The binder covers a largely hydrophobic helical face of an archaeal 2-phospho-L-lactate guanylyltransferase, along with a neighboring strand and several loops. It is a 63-residue minibinder, and every structure and binding outcome here is computed rather than measured.

Target sequence: MVQAAVLLKLVDAKSRLAPFLSLAQRQTMVLYMLSHVLNVLEDVPTMILTRSFCALGTRSDEENINECIDMVRRSIDDDLVVVTSDLPFFNKEALQALTSEPETLAIGPSHNGGTSGLFIPRSIDFSPRFGRGSLERHRQQSVEKGHTMRLVDMPAFRDVDTWEDVEWIFENAPSSAIGRFLSGLAKRPITAF

Starting binder: MNLEEILKNLAKFAKRNGGTFRIEFSDEDKELAEFIVDFFRENGFKAEIFKLKDGSYLVEIRK

The two are predicted to dock like this:
């Protein structure tokens, strides 16, 4: 059996977009992309991990989320697929590709040297370390521990973090669901909640 | 898709999966946090809002 963990940060969401989008717009965008990822995972038992899911301390948000993943993995009997919440192109083909070899680590790289998806079979000793530069950290750990890691390089793992990423979508995928959403979001005044 | 439509989808997820769903907000987004709490209460969830020591807000939603 496979369980999913979706990584979410809403506090100071997408701060690199602050010059272009209000905080409310950035939070709505994050919630939109989260909703999309959760819909793709509709047939998989799924949990959402935030910094507040686990104990927070003096550690960075990055350290806290990785500690949460480690704790979750120790507490379940199933294989774990971890995905970030900011994947507006994520789809069932990418989910299947990550999980298709149930005894083998698989990684879906982001376009900026990170990790958008990671499949960790229950039987494999592996400690994920998401964050800046995590693609290489994950590959290096697999080599050090003697595990094969499959690279699942698909457009579905493209994340959205910077204004350049938003511009890329307007230029290359304007008719996509995320493209239409972003066009509508940018044109609306800040809405009272 | 607007915020209410997004939240309806999250509510479908929460009903399907059970368990506790937590979202943190900055202190300047208290109104958004309160709107979300009200939305989930109207959709049959137990929802609470807490102010954290760093000034942020935690919204906790459970079935």
């Amino acid at each position: 059996m496979v369980q999913a963990a979706v990584l979410l940060k809403l506090v100071d969401a997408k701060s690199r977009l602050a010059p272009f989008l209000s905080l409310a717009q950035r939070q709505t965008m994050v919630l939109y992309m989260l909703s999309h990822v959760l819909n793709v995972l509709e047939d998989v038992p799924t949990m959402i991990l935030t910094r507040s899911f686990c104990a927070l301390g003096t550690r960075s948000d990055e350290e806290n989320i990785n500690e949460c993943i480690d704790m979750v993995r120790r507490s379940i009997d199933d294989d774990l697929v971890v995905v970030t919440s900011d994947l507006p192109f994520f789809n069932k083909e990418a989910l299947q590709a990550l999980t298709s070899e149930p005894e083998t680590l698989a990684i879906g790289p982001s376009h900026n040297g990170g990790t958008s998806g990671l499949f960790i079979p229950r039987s494999i000793d592996f400690s994920p370390r998401f964050g800046r530069g995590s693609l290489e950290r994950h590959r290096q750990q697999s080599v050090e521990k003697g595990h094969t890691m499959r690279l699942v390089d698909m457009p579905a793992f493209r994340d959205v973090d910077t204004w350049e990423d938003v511009e890329w979508i307007f230029e290359n995928a304007p008719s996509s669901a995320i493209g239409r959403f972003l066009s509508g979001l940018a044109k609306r005044p800040i809405t009272a909640f | 898709m607007n915020l209410e439509e997004i939240l309806k989808n999250l509510a479908k997820f929460a009903k399907r999966n059970g368990g506790t769903f937590r979202i943190e907000f900055s202190d300047e987004d208290k109104e958004l946090a309160e709107f979300i709490v009200d939305f989930f209460r109207e959709n049959g969830f137990k929802a609470e809002i807490f102010k954290l020591k760093d000034g942020s807000y935690l919204v906790e939603i459970r079935k």

Each candidate carries substitutions in the binder and is compared with the parent sequence, the best design so far.

What does N2T/N17Q do, at the N-terminus and in the first helix? The pair is predicted to boost binding and is carried forward. Gln17 keeps the asparagine's hydrogen bond to the target's Thr46 backbone and adds packing on that residue, while Thr2 only grazes target Arg188. Longer reach at 17 may help, but neither substitution is isolated.

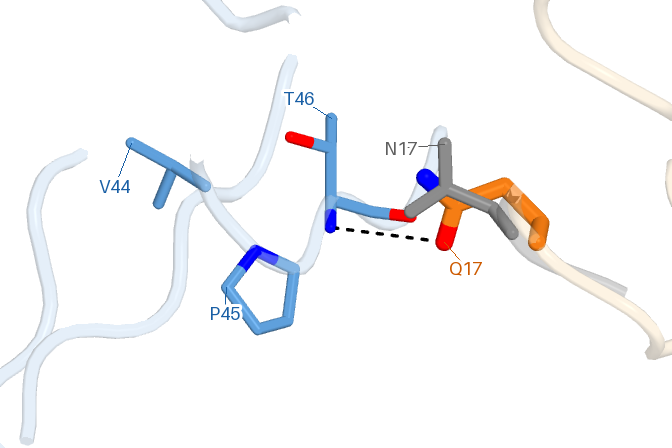
N17Q beside target Val44, Pro45 and Thr46, with the old side chain gray, the new one orange and target residues blue. Throughout, dashed lines are the polar contacts of just the one model drawn; the text goes by what most predictions agree on, which may be fewer bonds.

How does the loop before the second helix respond to D29P? Binding is predicted to diminish. Asp29 packs against and hydrogen-bonds to target Gln27, whereas proline makes no lasting contact, probably because its ring offers no polar group.

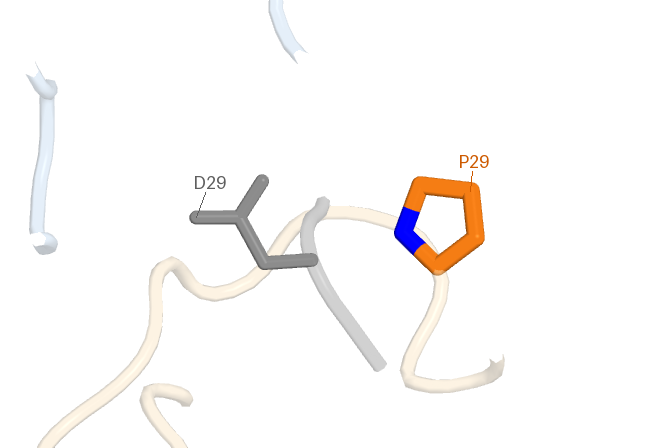
D29P, with the old binder laid onto the new pose and no target residue close enough to draw.

What about D29E at the same position? This is a predicted loss, so Asp29 stays. Glutamate keeps the bond to target Gln27 and reaches target Leu23, but the binder's Leu3, Leu32 and Phe35 all lose contact with target Phe193. The extra length may disturb how the binder sits.

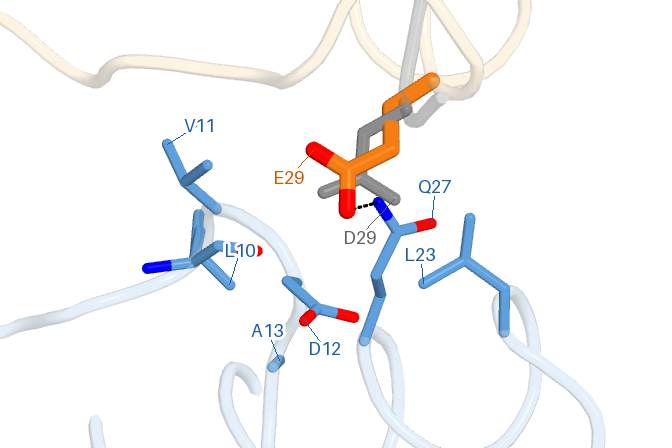
D29E among target residues including Asp12, Leu23 and Gln27.

How does F13H/R16H/E24K/E28Q fare? It is predicted to impair binding severely, and no reliable bound arrangement emerges. In the parent sequence, Phe13 lies on a hydrophobic patch, Arg16 contacts target Glu42, and Glu24 forms a salt bridge with target Arg51. A more polar ring at 13 and reversed charge at 24 are plausible causes, though blame cannot be assigned.

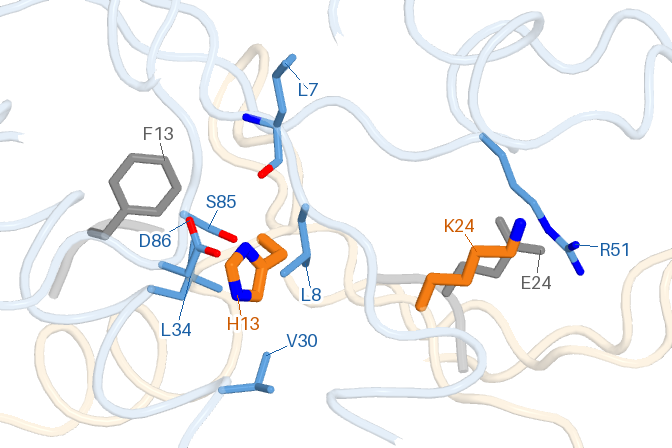
E24K and F13H laid onto the earlier design's pose, with target residues including Leu8, Leu34 and Arg51.

What does F13V do alone in the first helix? The candidate is predicted to bind much more weakly. Phenylalanine spans the target's Leu38, Thr46 and Ile48, while valine touches only Leu38 and Asn39. It appears too short to bridge the target's helix and strand.

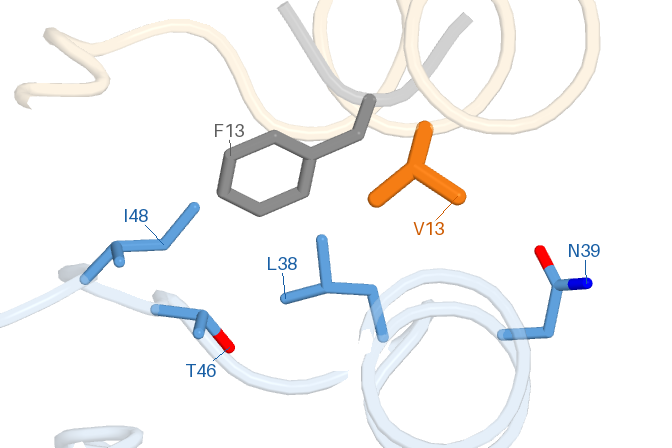
F13V with target Leu38, Asn39, Thr46 and Ile48.

Where does M1Q/L3E/F21M/K53Q lead? It gives a large predicted loss. The binder shifts, giving up Met1's packing on target Tyr32 and Phe21's on target Ile48, while position 53 stays out of contact. Glu3 gains a salt bridge to target Arg188, which seemingly cannot offset the lost hydrophobic contact, although the individual effects are unresolved.

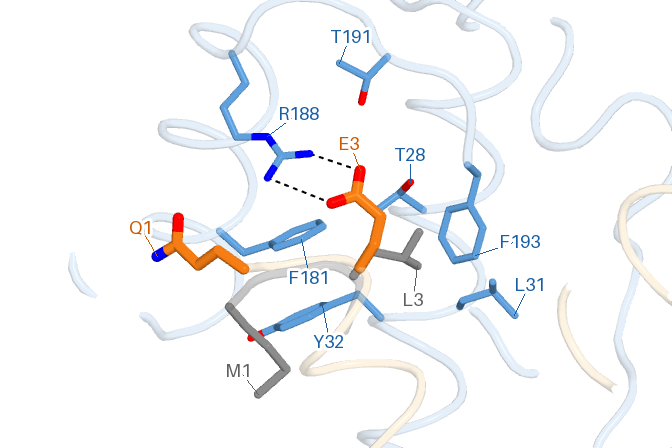
L3E and M1Q near target residues including Tyr32, Phe181, Arg188 and Phe193.

Back in the loop, what follows from D29S? It is predicted to improve binding and enters the parent sequence. Serine hydrogen-bonds to target Asp12 as well as Gln27, and the binder's Glu24 gains a backbone bond with target Val11. A small, neutral hydroxyl probably suits the acidic Asp12 better than another carboxylate does.

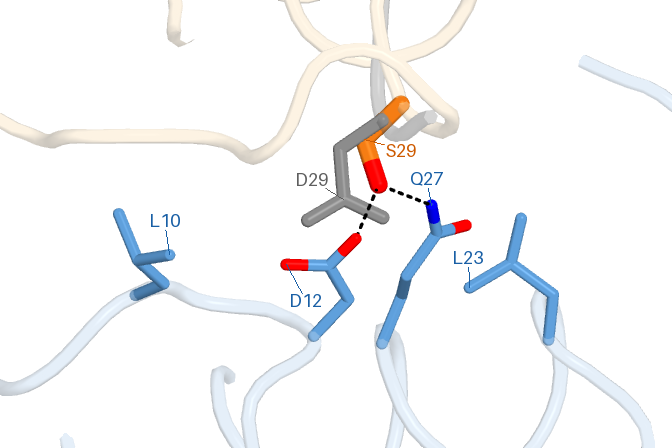
D29S with target Leu10, Asp12, Leu23 and Gln27.

How does S29N compare? Binding is predicted to diminish sharply, and serine stays. Asparagine keeps the bond to target Gln27 and rests against target Ala24, but loses the bond to target Asp12. That may contribute, though it hardly explains so large a drop.

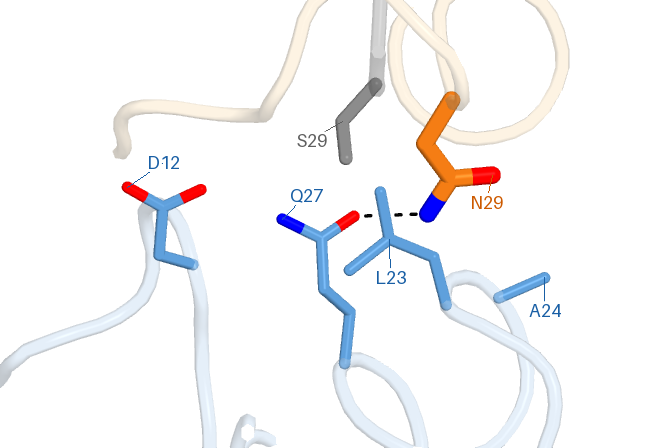
S29N with target Asp12, Leu23, Ala24 and Gln27.

What is the effect of F13W? This candidate is predicted to bind more tightly and becomes the parent sequence. Tryptophan meets the same target residues as phenylalanine, Leu38, Thr46 and Ile48, and the binder's Gln17 adds a bond to the target's Val44 backbone. Taken with the valine result, this suggests that the patch favors a broad ring.

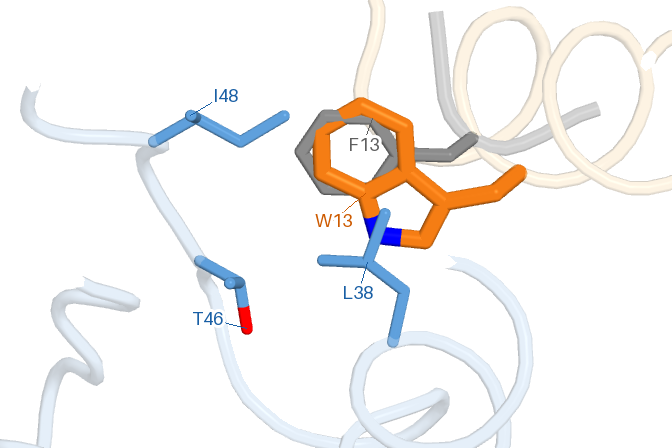
F13W against target Leu38, Thr46 and Ile48.

What comes of F25L/S26D/D27K/L32Y, running from the first strand to the second helix? The set brings a predicted gain and is kept. Where Leu32 touches only target Gln27, tyrosine also packs on the target's Ala24, Leu31 and Phe193 and hydrogen-bonds to its Thr28. Position 25 trades target Val11 for Leu10, Asp26 bonds to target Gln27 and the Asp12 backbone, and Lys27 makes no stable contact. The wider coverage may explain the gain, but no single substitution can claim it.

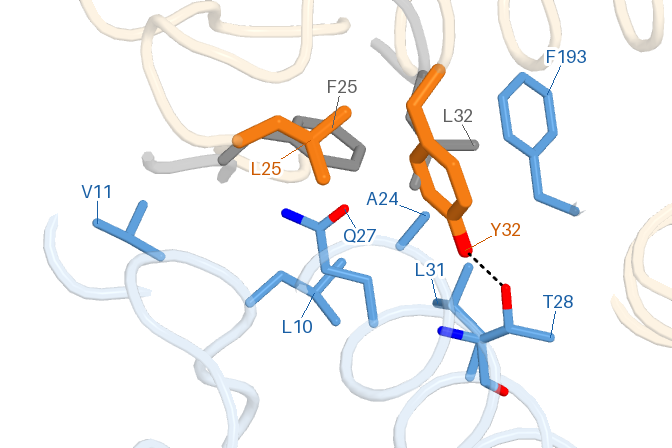
L32Y and F25L with target residues including Leu10, Val11, Thr28, Leu31 and Phe193.

How does W13Y/Q17N/E24I/S29D turn out? It is predicted to impair binding greatly, with no dependable placement on the target. It reverses earlier changes at 17 and 29, shrinks the ring at 13, and removes the Glu24 carboxylate that pairs with target Arg51. Any combination of these could be responsible.

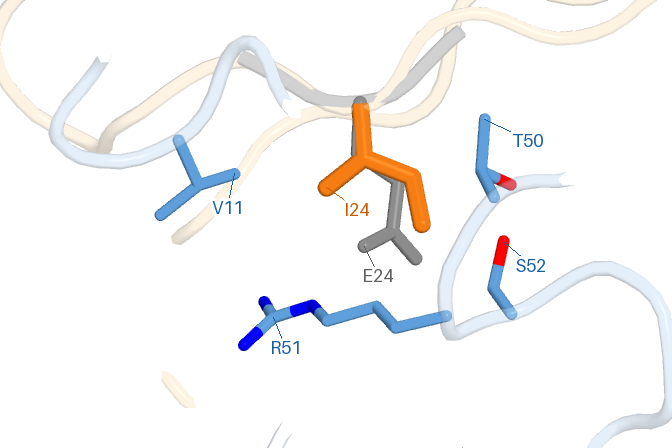
E24I laid onto the earlier design's pose, with target Val11, Thr50, Arg51 and Ser52.

What does L58K do in the third strand? Predicted binding is essentially unchanged, and the parent sequence stands. Leucine and lysine both merely brush target Ser52, so this peripheral position seems able to take a charge.

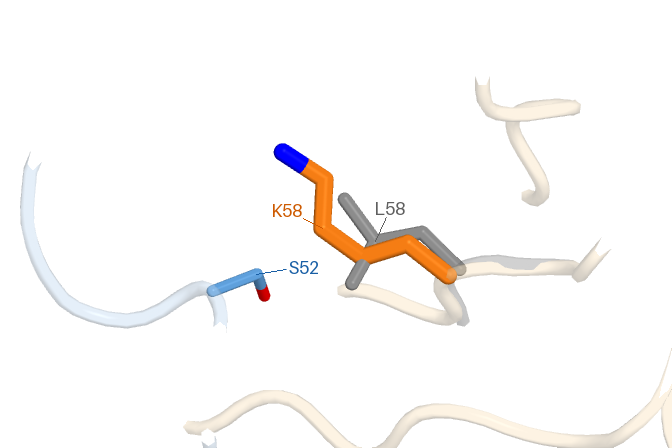
L58K beside target Ser52.

What results from A14I/F21L/I23L/Y32F? Predicted binding holds level, and the set is not adopted. Position 14 stays off the interface, Leu21 only skims target Ile48, and Leu23 keeps target Leu10 but loses Leu8. Phe32 retains the tyrosine's packing without its bonds to target Thr28, suggesting that the ring matters more than the hydroxyl.

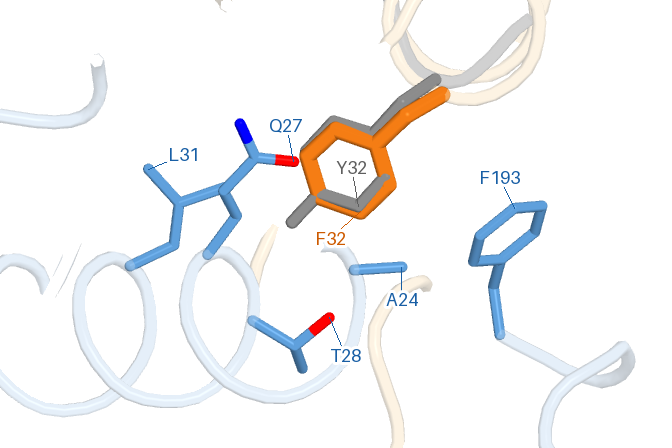
Y32F with target Ala24, Gln27, Thr28, Leu31 and Phe193.

How is S29H received in the loop? It is predicted to bind more weakly and is dropped. Histidine retains the bond to target Gln27 and adds packing on the target's Leu23 and Ala24. As with glutamate and asparagine, reaching toward that helix brings no predicted benefit, perhaps because the loop has little room.

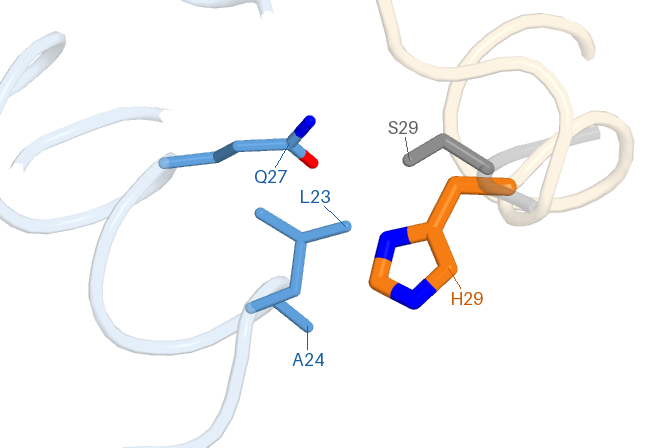
S29H with target Leu23, Ala24 and Gln27.

What happens with Q17T/I23L? Predicted binding stays about the same, so the parent sequence remains. Thr17 gives up the glutamine's bonds to the target backbone at Val44 and Thr46, and Leu23 again touches target Leu10 but not Leu8. These lost contacts appear dispensable here.

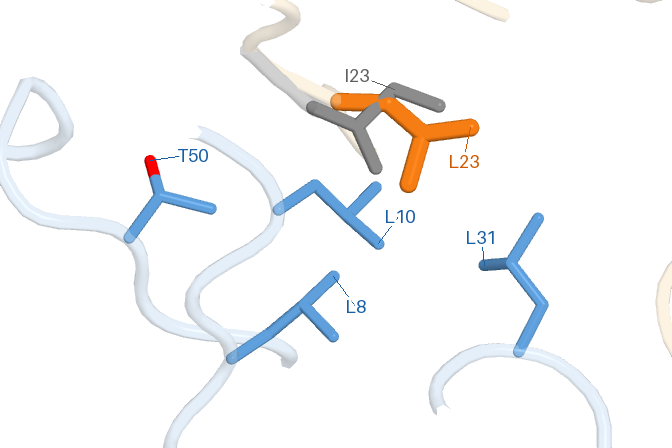
I23L with target Leu8, Leu10, Leu31 and Thr50.

And Q17L by itself? It too is predicted to be neutral and is not kept. Leucine's side chain cannot hydrogen-bond and sits only loosely near the target's Glu42, Val44 and Thr46. The glutamine's bonds may do little more than replace those that water would make.

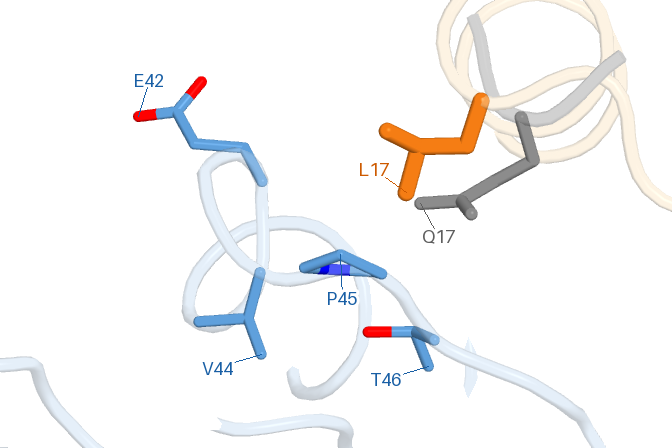
Q17L with target Glu42, Val44, Pro45 and Thr46.

What does F35Q do in the second helix? There is no appreciable predicted change, and phenylalanine stays. Gln35 no longer packs on target Phe193, and the binder's Leu3 and Tyr32 lose that contact too. Covering this terminal target residue therefore seems optional in this design.

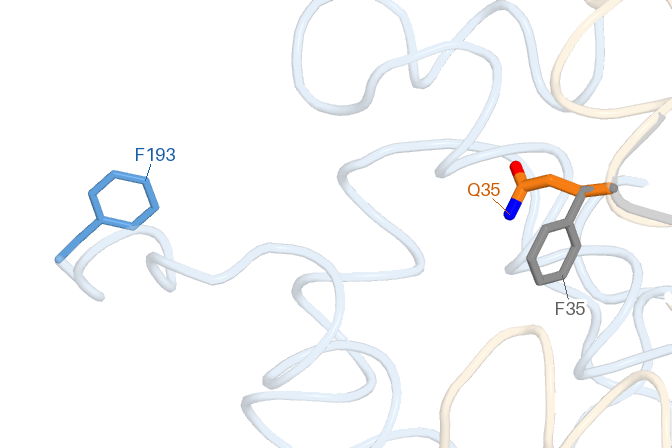
F35Q beside target Phe193.

The best design overall carries N2T/F13W/N17Q/F25L/S26D/D27K/D29S/L32Y. It has a confidently modelled interface and is predicted to bind much more tightly than the starting binder.

Final binder: MTLEEILKNLAKWAKRQGGTFRIELDKESKEYAEFIVDFFRENGFKAEIFKLKDGSYLVEIRK

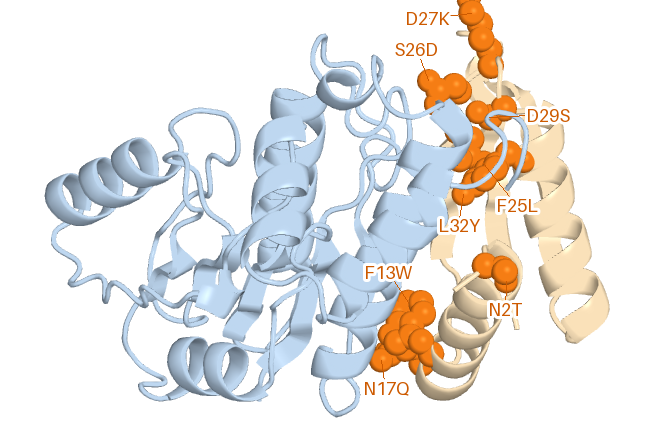
The final complex, with the target pale blue, the binder pale orange and side chains that differ from the start as orange spheres.

The predictions most clearly favor a large aromatic at binder position 13, with tryptophan the best tried over the target's Leu38, Thr46 and Ile48, and a small, neutral serine at 29, bonded to target Gln27. Valine at 13 and proline, glutamate, asparagine or histidine at 29 are best avoided.

With less certainty, they favor an aromatic at binder position 32 against target Leu31, and an acidic residue at 24 facing target Arg51, though neither position is changed alone. The binder's Ile6 and Leu10, never varied, supply hydrophobic packing along the target helix, and replacing its Met1, Leu3 and Phe21 together is disfavored. Binder positions 17, 35 and 58 appear tolerant of the substitutions tried.